# Tuning a nanobody against a LuxR-type helix-turn-helix protein

We start with a nanobody that rests all three of its CDR loops on a small, largely helical target, an HTH luxR-type domain-containing protein from Eubacteriales.

Here is the target: MRLGKYLSSLTKPELEELRELLNLSDDEMPVFEELSHGRSKVCVADNCKISVSTVNNRIKSIRTKINKL

And here is the starting binder: QVQLQESGGGLVQAGGSLRLSCAASGHTVIIITVGWFRQAPGKEREFVGAIGWRDGSTSYADSVKDRFTISRDNAKNTVYLEMNNLKPEDTAVYYCAAGNILGARVDDAELYKYWGQGTQVTVSS

Backbone model:
């Protein structure tokens, strides 16, 4: 399952619980929030003012943190 | 962060049916997949089937396909394994496992972090 599909399937209380379990960096938090709204990688990159490559790196970092839970 | 408890095992005649339960508690938001595995004495642990925690998608080992059904009760945080037309070769300890697998490899036990204690299923001829 892709990270964006997982995050966008969560209710607001579930998202808050997940955020409390994760120690997201300042760089990761905006990408996490955009993905939770179901936005594409290109849209995330545009809204966050970063490259798609940087979005991919943030996604990889967030996936790693989720997998360690 | 997640606890799993199997129940419903027992002794059953060949051709019979049995329903196992796997109750999840703790931080269930982190569960992506619940898998069922089994292990007979002297054998390696074997994948039985899995269900996507949120989308309900299922997959099954060929040996149990069309005989076993996995389902989830959303209200109870519980996954079920319905076993029909049981055979002596289905005799094993059955384990449920939960993982945060964001990929497609649901049959790999190493990708499951949380495990129940197991429940014995014995099928007599």

Numbering runs sequentially along each chain, without an antibody scheme. In CDR1, His27 hydrogen-bonds to target Glu17 and leans on Leu21. Binder Val29 nestles against target Leu10, Glu14 and Glu17, while Ile30 and Ile32 meet the target's Leu69 and Tyr6, respectively. In CDR2, Arg54 forms a salt bridge with target Glu14.

CDR3 reaches both ends of the target chain. Its Leu102 sits against target Leu3, Tyr6 and Arg63, and its Asn100, Lys113 and Tyr114 hydrogen-bond to the backbone of the target's last few residues.

Every structure and outcome here is computed, with no experimental confirmation.

## Trial 1: Y114R

In this prediction, Y114R renders the binder about as sticky toward the target as before. Arginine takes over the tyrosine's hydrogen bond to the backbone of target Leu69. Next door, binder Lys113 loses its hold on target Lys68 and Leu69, at no apparent net cost. The starting design remains the running best.

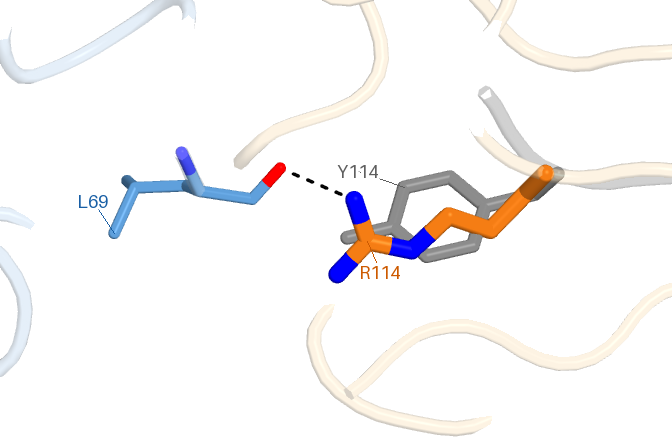
Y114R beside target Leu69, with the old side chain in gray, the new one in orange and the target in blue. Throughout, dashed lines are the polar contacts of just the one model drawn; only those that persist from model to model count as bonds in the text.

## Trial 2: K113Y

If K113Y is made, binding is predicted to be far poorer. The lysine hydrogen-bonds to the backbone of target Lys68 and Leu69 and rests against Leu69, whereas tyrosine only grazes target Asn67. Those lysine contacts also vanish in trial 1, so their loss alone is an incomplete explanation. Perhaps the bulky ring fits badly here.

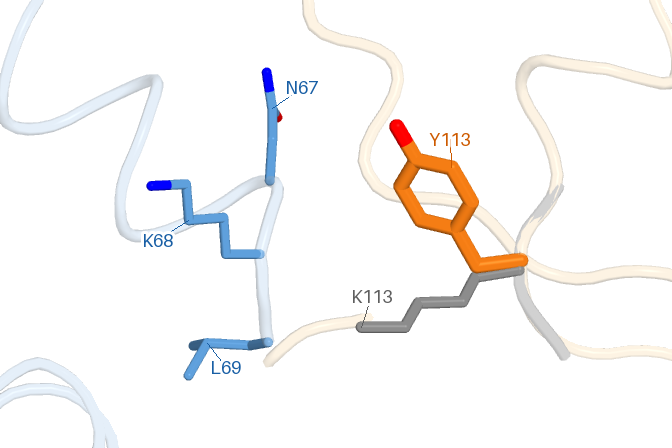
K113Y with target Asn67, Lys68 and Leu69.

## Trial 3: G103D

So, the G103D variant versus the running best: the variant is predicted to bind tighter. Glycine, having no side chain, hardly reaches target Met1 and Arg63. Aspartate puts a negative charge beside Arg63 and forms a salt bridge, which plausibly explains the gain, even as binder Arg54 slips off target Tyr6. We carry G103D forward.

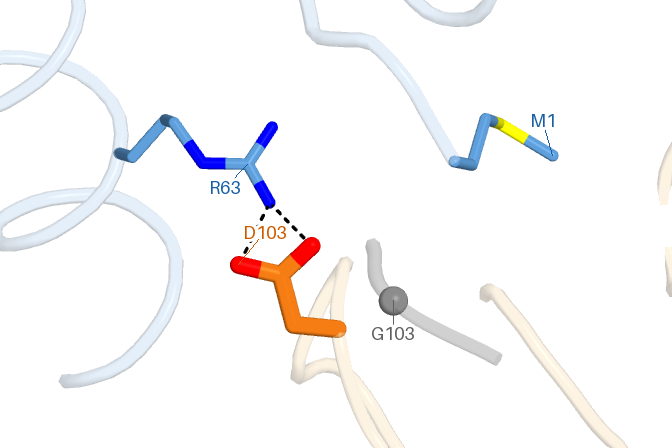
G103D with target Met1 and Arg63.

## Trial 4: L102I

As modelled, L102I makes the binder less sticky. In the running best, the leucine lies among target Leu3, Tyr6, Arg63 and Ile66, and its backbone hydrogen-bonds to Met1 and Asn67. Isoleucine picks up target Arg2 but gives up Tyr6, Arg63 and the Met1 bond, although binder Arg54 returns to Tyr6. The two side chains are isomers, so the likely trouble is shape: isoleucine branches closer to the backbone.

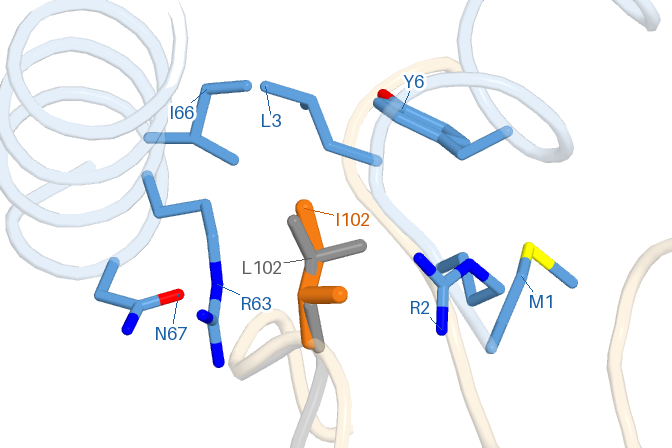
L102I among target Met1, Arg2, Leu3, Tyr6, Arg63, Ile66 and Asn67.

## Trial 5: H27S

If we make H27S, we expect much poorer binding. Histidine does two jobs, hydrogen-bonding to target Glu17 and lying against Leu21. Serine merely brushes both. Its hydroxyl can form hydrogen bonds, but the side chain seems too short to do either job from here.

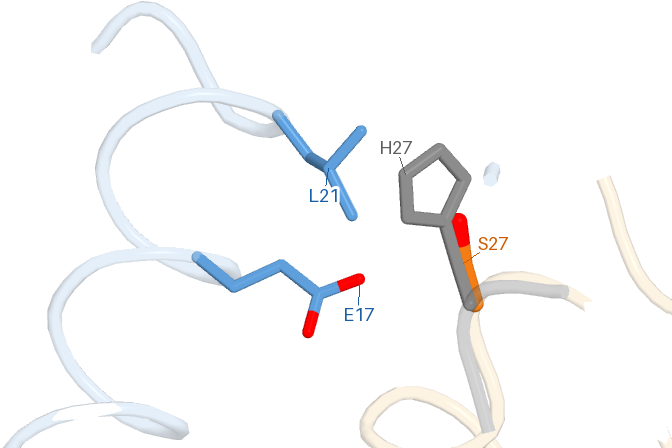
H27S with target Glu17 and Leu21.

## Trial 6: R54L

Now R54L versus the running best: the variant's predicted binding is weaker. Arginine lies along target Leu10 and pairs with Glu14, and leucine trades both for a contact with target Tyr6. A purely hydrophobic side chain may be a poor match for this partly polar surface, so we keep the arginine.

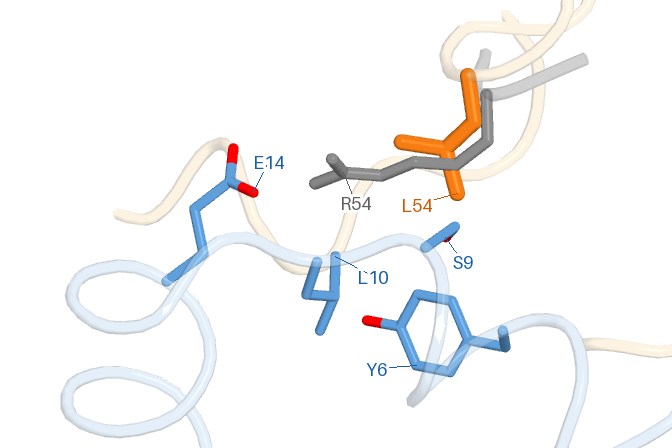
R54L with target Tyr6, Ser9, Leu10 and Glu14.

## Trial 7: I101N

In the calculation, I101N renders the binder stickier. Isoleucine simply rests against target Asn67, while asparagine keeps that contact and adds a hydrogen bond, as one amide readily does with another. Binder Asp103 also gains a bond to Asn67, and binder Leu102 settles against target Met1, so the benefit may be spread along the loop. I101N joins G103D in the running best.

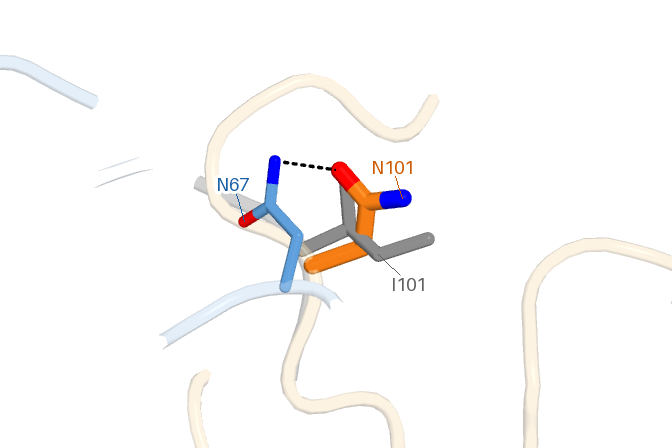
I101N beside target Asn67.

## Trial 8: R54N

If R54N is made, binding is expected to be comparable. Asparagine gives up target Leu10 and the Glu14 salt bridge, and instead touches and hydrogen-bonds to target Ser9. Alongside the leucine result, this suggests that the salt bridge is dispensable when another polar contact replaces it. With no clear gain, Arg54 stays.

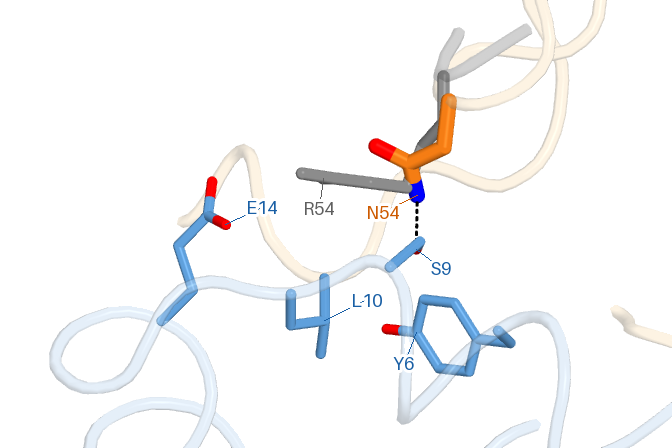
R54N with target Tyr6, Ser9, Leu10 and Glu14.

## Trial 9: L102F

So, L102F against the running best: the variant is computed to bind more weakly. Phenylalanine keeps the leucine's packing partners and even adds target Leu3. But the backbone hydrogen bond with target Met1 disappears, as does the bond from binder Asp103 to target Asn67. The larger ring may nudge the loop out of position.

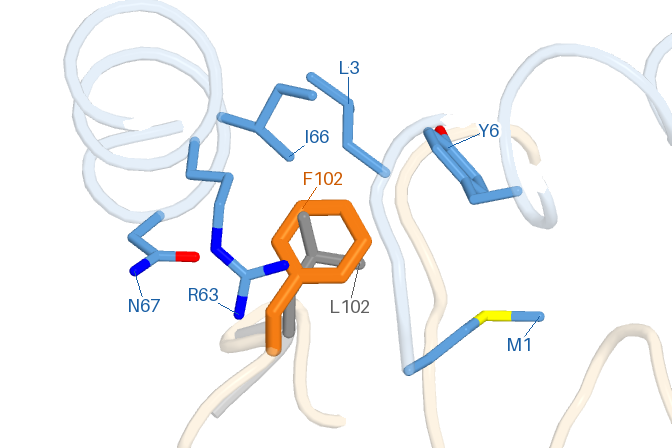
L102F among target Met1, Leu3, Tyr6, Arg63, Ile66 and Asn67.

## Trial 10: Y114L

In this prediction, Y114L leaves the binder less sticky. The tyrosine's hydrogen bond to the backbone of target Leu69 goes, and leucine finds no lasting partner. Binder Lys113 also stops resting against Leu69 and gains a bond to the backbone of target Asn67. Whether these shifts cause the decline is unclear.

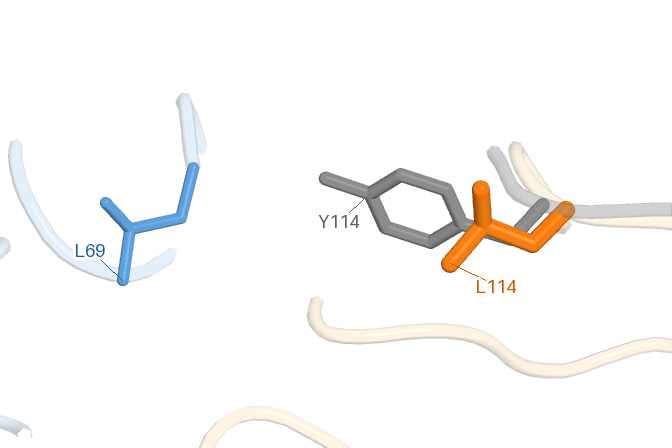
Y114L beside target Leu69.

## Trial 11: N100K

With N100K, binding is predicted to be far poorer. In the running best, this asparagine hydrogen-bonds to the backbone of target Ile66, Asn67 and Leu69. Lysine keeps the latter two and leans on Leu69, but misses Ile66, while binder Tyr114 loses its own bond to Leu69. A compact amide, able to both donate and accept hydrogen bonds, probably fits this backbone better than a long, charged chain.

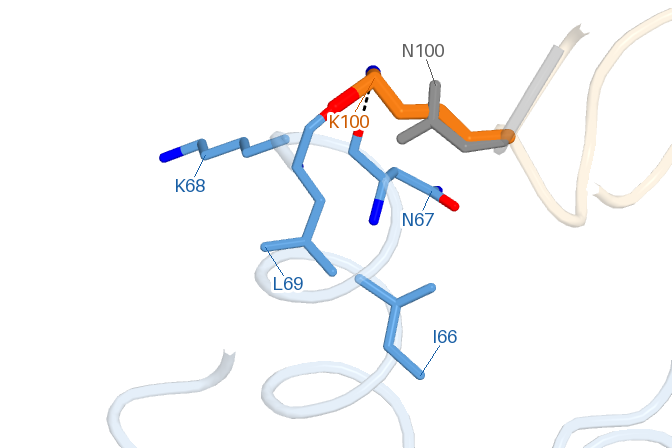
N100K with target Ile66, Asn67, Lys68 and Leu69.

## Trial 12: N100R

Next, N100R versus the running best: modelled binding is weaker. Arginine replaces the asparagine's hydrogen bonds with no stable contact at all, and binder Asp103 lets go of target Asn67. Again, a long cation seems ill suited. The contacts do not explain why arginine costs less than lysine.

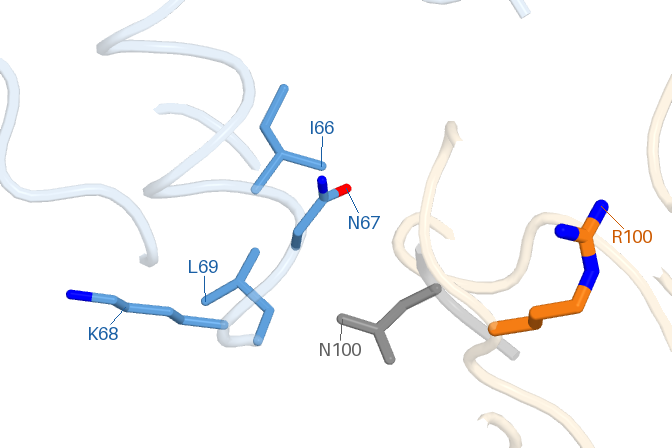
N100R with target Ile66, Asn67, Lys68 and Leu69.

## Trial 13: V29N

As computed, V29N makes the binder less sticky. Asparagine retains the valine's backbone bond to target Tyr6 and its contact with Glu14, but exchanges packing against Leu10 and Glu17 for a hydrogen bond to Glu17. Binder Arg54 also picks up target Ser9. These additions apparently fail to repay the loss of snug nonpolar contact.

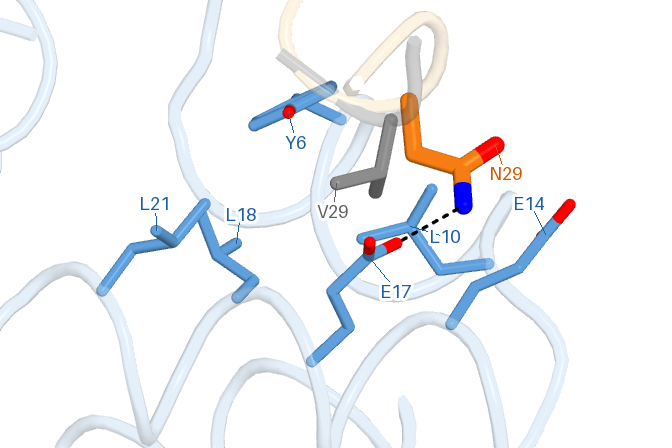
V29N among target Tyr6, Leu10, Glu14, Glu17, Leu18 and Leu21.

## Trial 14: Y114M

If we make Y114M, predicted binding is about the same. Methionine loses the bond to target Leu69 and makes no persistent contact, and binder Lys113 shifts just as it does with Y114L. The contacts therefore cannot tell us why the two mutations fare differently, though the tyrosine's bond looks dispensable. The running best keeps Tyr114.

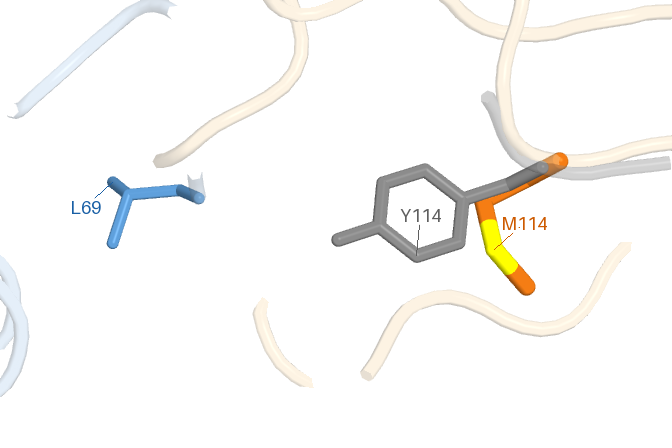
Y114M beside target Leu69.

## Trial 15: V29R

So, V29R versus the running best: the variant is expected to bind much more weakly. Arginine gains a salt bridge with target Glu17, and binder Asn100 gains packing against target Leu69. Yet, like asparagine at this position, arginine loses target Leu10. Despite the nearby glutamates, this spot seems to call for a small hydrophobic side chain.

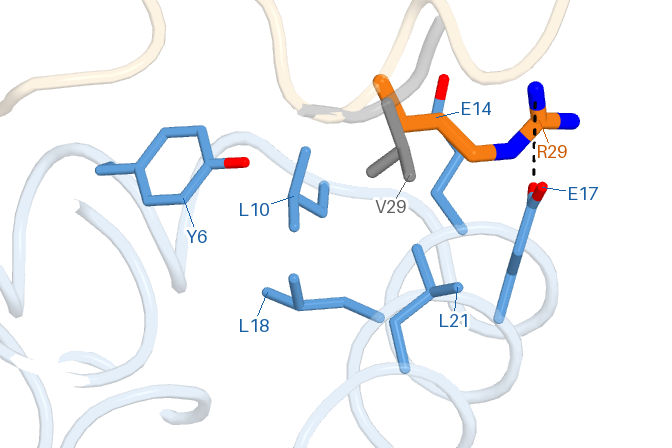
V29R among target Tyr6, Leu10, Glu14, Glu17, Leu18 and Leu21.

## Trial 16: L102N

In the model, L102N renders the binder far less sticky. Asparagine holds only target Met1, abandoning the leucine's contacts with Tyr6, Arg63, Ile66 and Asn67. Binder Asn101 and Asp103 both lose their hydrogen bonds to Asn67 as well. Leucine's hydrophobic packing probably seats the loop so that its polar neighbors can reach their partners.

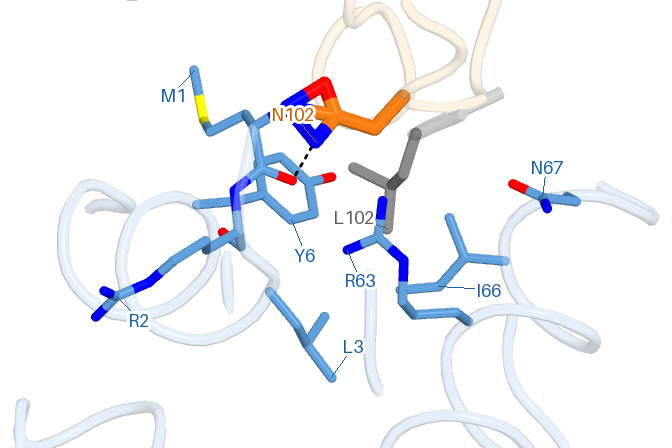
L102N among target Met1, Arg2, Leu3, Tyr6, Arg63, Ile66 and Asn67.

## The final design and what the target wants

The overall best carries I101N/G103D. It is predicted to bind far better than the starting design, and its interface is modelled with confidence.

Here is its sequence: QVQLQESGGGLVQAGGSLRLSCAASGHTVIIITVGWFRQAPGKEREFVGAIGWRDGSTSYADSVKDRFTISRDNAKNTVYLEMNNLKPEDTAVYYCAAGNNLDARVDDAELYKYWGQGTQVTVSS

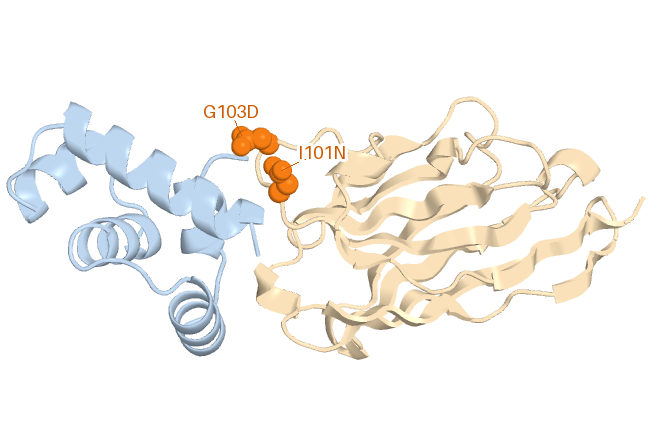
The final complex, with the target in pale blue, the binder in pale orange and the I101N/G103D side chains as orange spheres.

What do we take away? The predictions favor a CDR3 with a hydrophobic anchor flanked by short polar side chains. That anchor is binder Leu102, set against target Met1, Tyr6, Arg63 and Ile66, where a differently branched, aromatic or polar replacement does worse. Around it, they favor an amide at 100 for the target's terminal backbone, another at 101 for target Asn67, and a negative charge at 103 for target Arg63.

In CDR1, they favor histidine at 27, spanning target Glu17 and Leu21, and a compact hydrophobic residue at 29, against target Leu10. At binder position 113, lysine is strongly preferred to tyrosine. Positions 54 and 114 are more forgiving: 54 accepts asparagine and 114 accepts arginine or methionine, although leucine does worse at both.

Finally, the predictions argue against long, positively charged side chains at binder positions 29 and 100, and against giving up well-fitted hydrophobic packing at 29 or 102 in exchange for a new polar contact.